Q: A leucine sits in a short loop between two strands of the target, a gp53-like domain-containing protein from Achromobacter insuavis. How does a 74-residue helical minibinder fare against this protein as substitutions are made?

The target: MQSVVAGVAAVPATTLVSGISRRATTPEAQGLTSSDTTLSPASLRAAFQGTNYSATFNGFQILPSGIIEQWGVVALVTLPANSTSDAVVTFPMAFTANALSIAISVETPAPTQVSCSVMTDTLTTTGVTLRRGNSSTSTPWNVVVRYRVIGR

The starting binder: MSKDDVYYAINEEAEKLVQKGEDYYEAFSKAFKKYKKLAPELSEKEFKEILIKLAKMFKEFGFYEVYEKLMKLL

In silico complex, binder last:
Amino acid sequence: MQSVVAGVAAVPATTLVSGISRRATTPEAQGLTSSDTTLSPASLRAAFQGTNYSATFNGFQILPSGIIEQWGVVALVTLPANSTSDAVVTFPMAFTANALSIAISVETPAPTQVSCSVMTDTLTTTGVTLRRGNSSTSTPWNVVVRYRVIGR
Amino acid sequence: MSKDDVYYAINEEAEKLVQKGEDYYEAFSKAFKKYKKLAPELSEKEFKEILIKLAKMFKEFGFYEVYEKLMKLL
């Protein structure tokens, strides 16, 4: 694209040649495919928003690299004494290639007696199975498990 | 069924509903109402105690909106 200002012709900027460039629109920023527009601070923020994120208790963020970070809260429950219970988690969105890594936290009044682990062979592009346990012989304990999973 | 048995049964039923995609309030209110019908041997006072215990579990972990909605069922 070329424009004229006071008898001076402007040439488009490229990776090789200095020139003019227009600002990216919000859809262009979110799509991350334009090679001939520039980002403003507002459009940079927009690239991380829209369909690229959901900032809720069970949410996700798609990064420009294609990495997806997801998080959630696994069912808040009371675990009976001397029991185990499996929670089947479905991620807010499916990874298209791989779930790469998961971290969990166990929130409970009794951290030495309440546990949670990822069951082998259950971390997939769509979910994971978590086994919670309460090793107390007499006391039921409340628990919430939170997770953060990354993948692509 | 004892009061505790009903409390745990409500917990278990509600968890299955949440795993199927229901939100916390809908799941726990449905499970509570189900067991109110299935355990007629418990008094109204005992069911109120169960409901308060369920709601306080949500408050303990910062789920205040769910806590408030469940308390409205009293």

A: All structures and binding effects here are computed predictions, not measurements. The starting binder is the current lead, though it has no reliable pose on the target.

Q: The first design makes Q19E in the binder's first helix, where Gln19 has no definable contacts. Does it improve predicted complementarity?

A: No, predicted binding worsens. The placement stays uncertain, so contacts cannot say why.

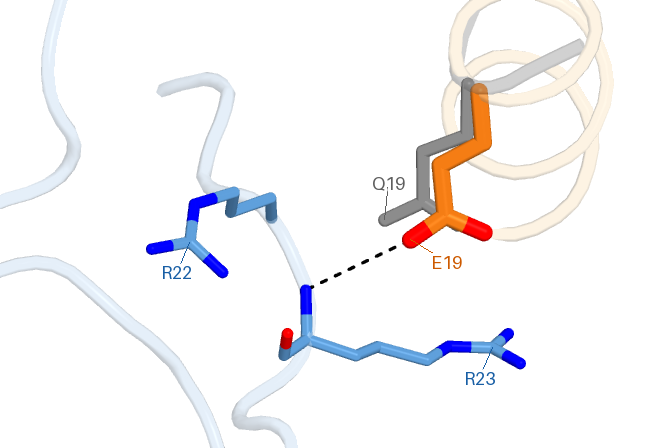
Q19E near target Arg22 and Arg23, with the old binder overlaid on the new pose, the old side chain gray, the new one orange and target residues blue. Dashes in these pictures mark polar contacts in a single prediction; the text follows the consensus of the predictions, so the two can differ.

Q: Binder Asn11, in the first helix, and Phe61, in the third, also lack known partners. Is predicted binding better after N11L with F61W, or not?

A: Not. It's worse. There is still no dependable pose, and the two effects cannot be separated.

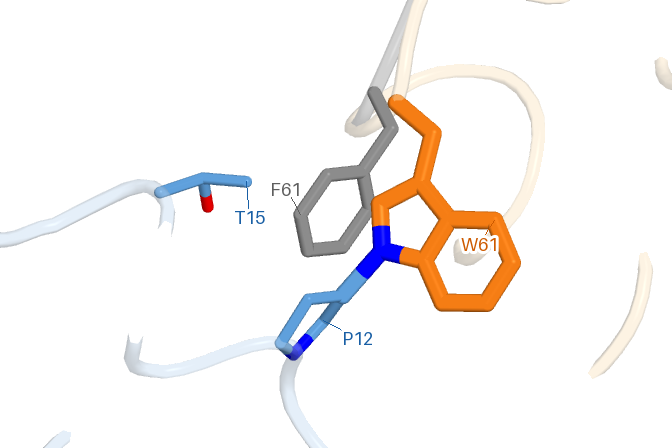
F61W near target Pro12 and Thr15, with the old binder overlaid on the new pose.

Q: Weaker or stronger in the model: the binder with N11Q alone?

A: Stronger, and it becomes the current lead. A credible pose emerges, with Gln11 resting against target Val77 and hydrogen bonding to Thr78, including its backbone. The extra methylene probably lets the amide reach that strand.

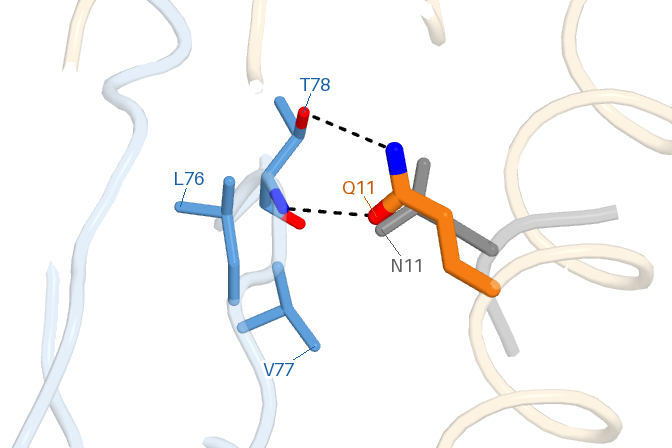
N11Q with target Leu76, Val77 and Thr78.

Q: In that pose, binder Phe61 nestles among target Leu76, Glu107, Thr108, Asn142, Val143 and Val144. Is F61E expected to increase affinity?

A: No; a large decrease is expected, and the pose becomes unreliable. A carboxylate likely suits this partly hydrophobic patch poorly, especially beside the target's negative Glu107.

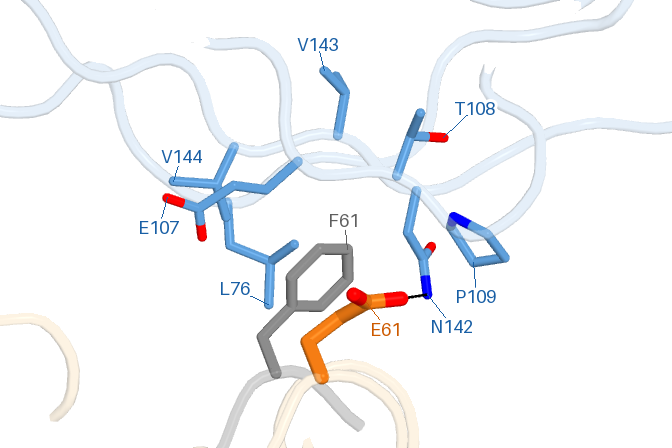
F61E with target Leu76, Glu107, Thr108 and Asn142 to Val144.

Q: Binder Met57, a turn earlier, touches target Leu76, Val77 and Asn142. Would the M57F variant outcompete the current lead?

A: No, it is predicted to lose. No clear pose remains. A rigid ring may fit badly where flexible methionine can adapt.

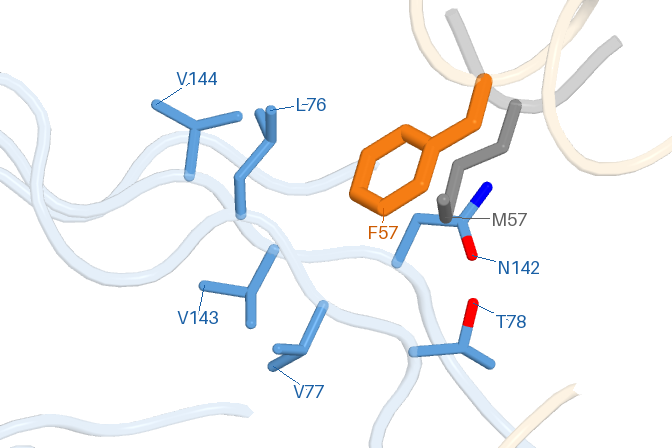
M57F with target Leu76, Val77 and Asn142.

Q: Q11L replaces the binder's link to target Thr78, and F61Y alters the ring beside target Leu76. Briefly: this pair and predicted binding?

A: Impairs it greatly, leaving the placement uncertain. Leucine has no side-chain hydrogen bonds to offer, and tyrosine may bury a hydroxyl. Either could be responsible.

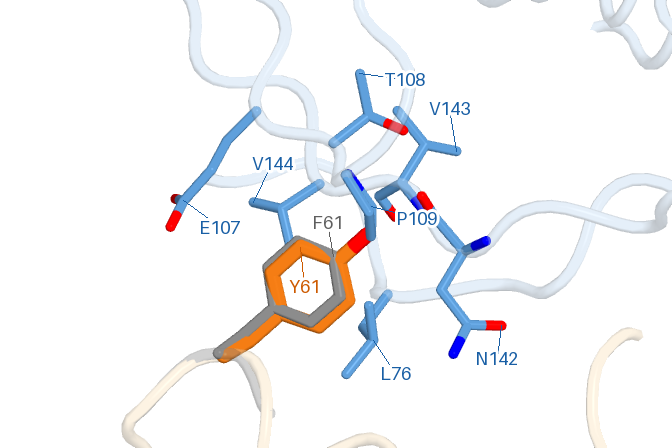
F61Y overlaid on the earlier pose, with target Leu76, Glu107 and Val144.

Q: Binder Glu15, in the first helix, touches target Ala75 and forms a salt bridge with Arg132. Does E15D, together with F61L in the patch around Val144, improve modelled complementarity?

A: No, predicted binding worsens sharply, with no trustworthy pose. Aspartate keeps the charge but may fall short of Arg132, while leucine may underfill the ring's space.

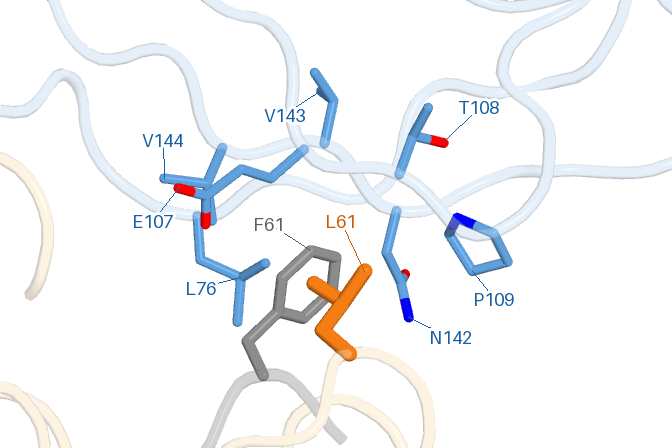
F61L with target Leu76, Glu107 and Val144.

Q: Binder Tyr24, in the second helix, lies against target Ala75, and binder Glu60 hydrogen bonds to target Asn142. Is predicted binding better after Y24I with E60D, or not?

A: Not. It's much worse, and the binder has no settled position. Isoleucine's branching might sit badly here, or the shorter acid might miss Asn142; this design cannot distinguish them.

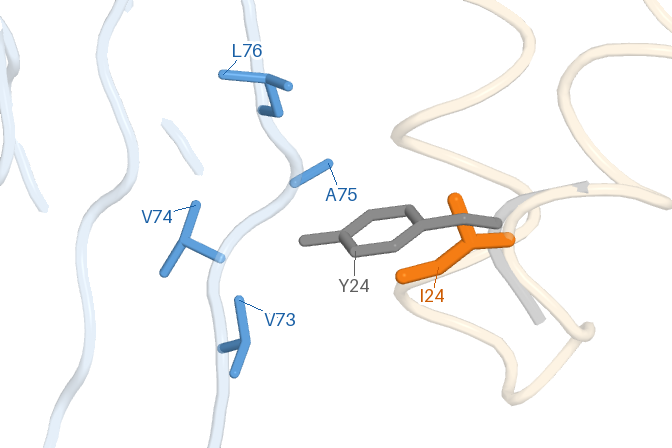
Y24I overlaid on the earlier pose, with target Val73 to Leu76.

Q: Binder Tyr8, in the first helix, covers target Thr78 and Pro80. Weaker or stronger in the model: the binder with Y8M?

A: Weaker. Met8 touches the same residues, and binder Tyr24 gains contact with target Val73, but binder Tyr7 stops packing against Thr78. Methionine may be a poorer partner for proline than tyrosine's broad face.

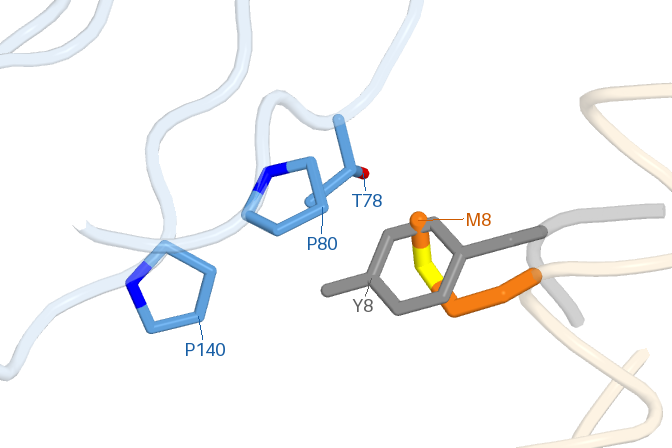
Y8M with target Thr78, Pro80 and Pro140.

Q: E15Q neutralizes the binder residue that pairs with target Arg132. Is it expected to increase affinity?

A: No; a steep decrease is expected, and the pose is in doubt. Glutamine is nearly glutamate's shape, which suggests that the charge matters.

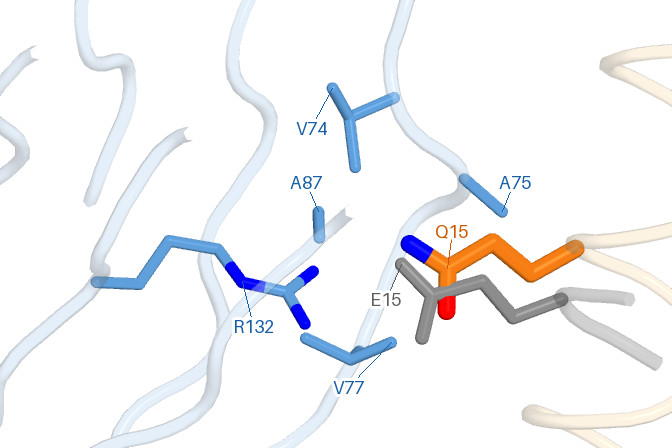
E15Q with target Ala75, Val77 and Arg132.

Q: Y8H puts a different ring where binder Tyr8 meets target Thr78 and Pro80. Would this variant outcompete the current lead?

A: No, it is predicted to lose heavily, without a convincing pose. Histidine is smaller and more polar, so with methionine also falling short, the spot seems to favor a large, mostly hydrophobic ring.

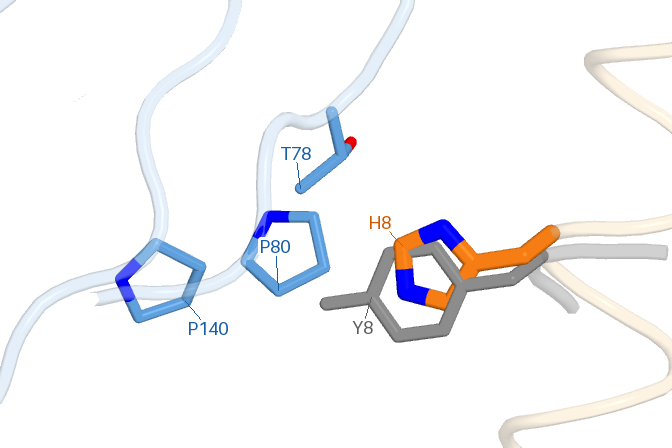
Y8H with target Thr78, Pro80 and Pro140.

Q: Binder Tyr7 both packs against and hydrogen bonds to target Thr78. Briefly: Y7Q, plus F61R at the ring beside target Leu76, and predicted binding?

A: Impairs it severely, and no firm pose survives. Losing either aromatic surface could explain that, as could burying arginine's charge.

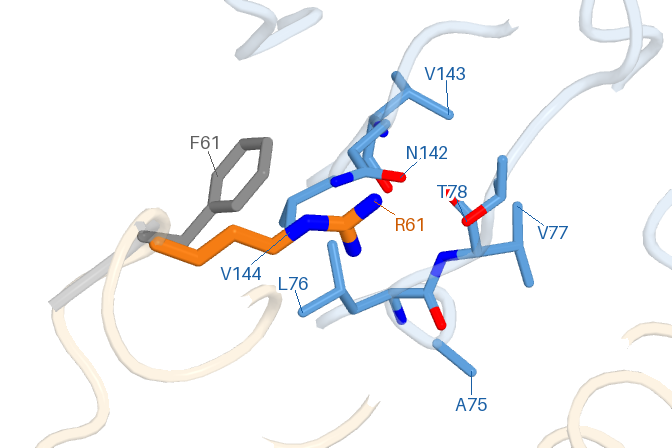
F61R overlaid on the earlier pose, with target Leu76 and Asn142 to Val144.

Q: Binder Gln19 now hydrogen bonds to the backbone of target Val88, while binder Phe28, in the second helix, only grazes target Leu76. Does Q19N with F28Y improve modelled complementarity?

A: Yes, predicted binding improves greatly, making this the current lead. Asn19 keeps the Val88 bond, Tyr28 hydrogen bonds to the Leu76 backbone, and binder Tyr24 gains contact with target Val73. The new hydroxyl may anchor the loop and the shorter amide may be easier to hold still, but neither substitution is tested alone.

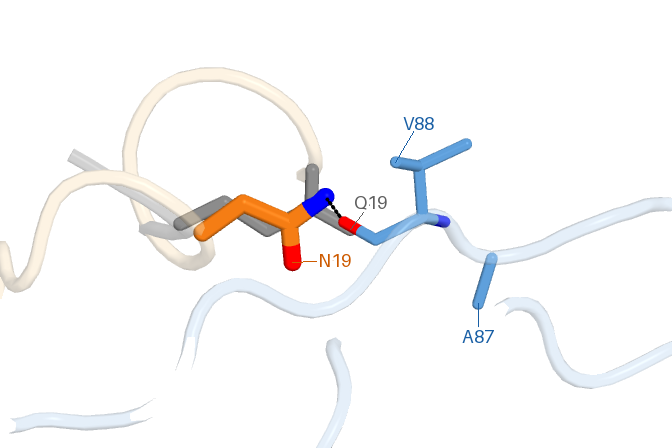
Q19N with target Ala87 and Val88.

Q: In the current lead, binder Glu15 touches target Ala75 and Ala87 and pairs with Arg132; binder Val18 also touches Ala75. Is predicted binding better after E15Q with V18F, or not?

A: Not. It's far worse, although contacts spread. Phe18 lies along target Val73, Val74 and Ala75, and binder Tyr24 gains packing and a backbone hydrogen bond at target Leu76. Gln15 hydrogen bonds to Arg132 and the Asp86 backbone, but the salt bridge is gone. That loss is a likely cause, given E15Q's earlier result, though Phe18 may contribute.

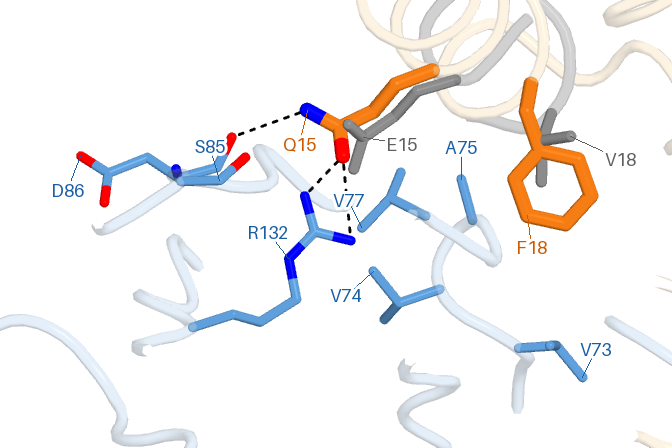
E15Q and V18F with target Val73 to Ala75, Asp86 and Arg132.

Q: E15Y replaces the binder's partner for target Arg132, and F61V replaces its ring against target Leu76 and Val144. Weaker or stronger in the model?

A: Much weaker, with no dependable placement. Tyrosine cannot supply the salt bridge and valine probably leaves a gap, so both are suspects.

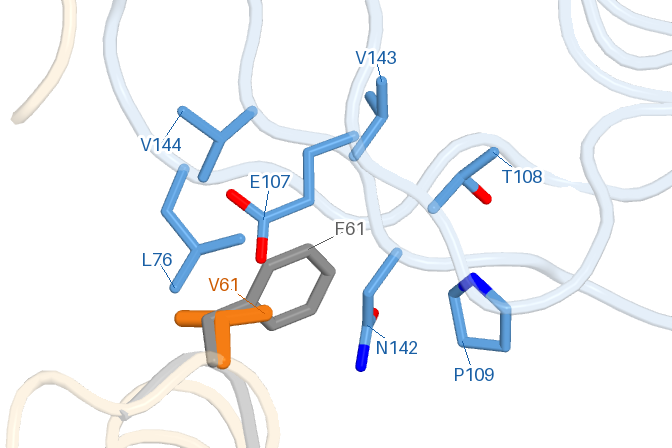
F61V overlaid on the earlier pose, with target Leu76, Glu107 and Val144.

Q: Binder Glu12 has no consistent target contact. Binder Tyr24 rests on target Val73 and Ala75 and hydrogen bonds to the Val74 backbone. Is E12K with Y24Q expected to increase affinity?

A: Yes, an increase is expected, and this becomes the current lead. Lys12 has no consistent partner either, while Gln24 hydrogen bonds to the target's Leu76 backbone. Binder Asn19 trades Val88 for the Ala75 backbone and a backbone-to-backbone bond with Thr90. Binder Glu15 shifts from target Ala75 to Val77, and Gln11 loses its packing on Thr78 but keeps the hydrogen bonds. A slim amide may let the helices settle better, though Lys12's charge could also matter.

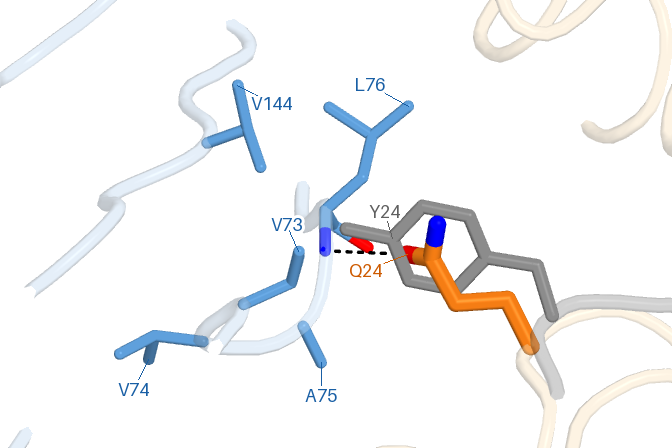
Y24Q with target Val73 to Leu76 and Val144.

Q: Which design is best overall?

A: That last one, carrying N11Q, E12K, Q19N, Y24Q and F28Y. Its interface is confidently modelled, and it is predicted to bind far better than the start.

The final binder: MSKDDVYYAIQKEAEKLVNKGEDQYEAYSKAFKKYKKLAPELSEKEFKEILIKLAKMFKEFGFYEVYEKLMKLL

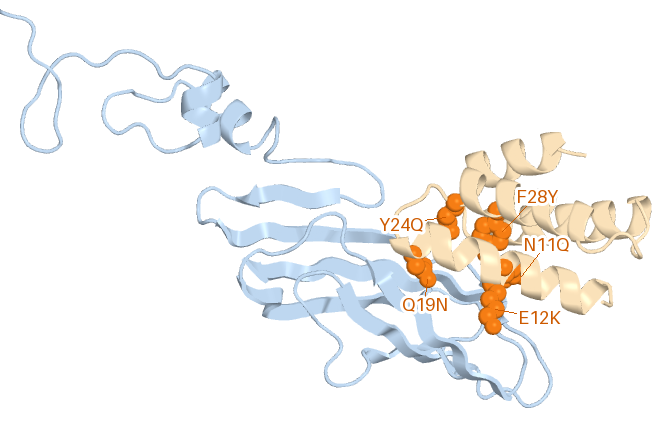
The final complex, with the target pale blue, the binder pale orange and side chains that differ from the start as orange spheres.

Q: What does this target want from a binder?

A: The predictions favor surrounding target Leu76 with the binder's Met57, Phe58, Phe61 and Phe63, while Gln24 and Tyr28 hydrogen bond to its backbone. Along the first helix, they favor tyrosines at 7 and 8 over target Thr78 and Pro80, glutamine at 11 to reach Thr78, and glutamate at 15 for Arg132. Binder Val18 and Asn19 meet target Ala75, and binder Glu60 meets target Asn142.

They disfavor neutralizing binder position 15, putting an acid at 61, a phenyl ring at 57, or methionine or histidine at 8. Every design replacing Phe61 fares worse, although only F61E tests it alone. The support for Tyr7, Lys12, Val18, Asn19, Gln24, Tyr28 and Glu60 comes from paired substitutions, so their individual value is less certain.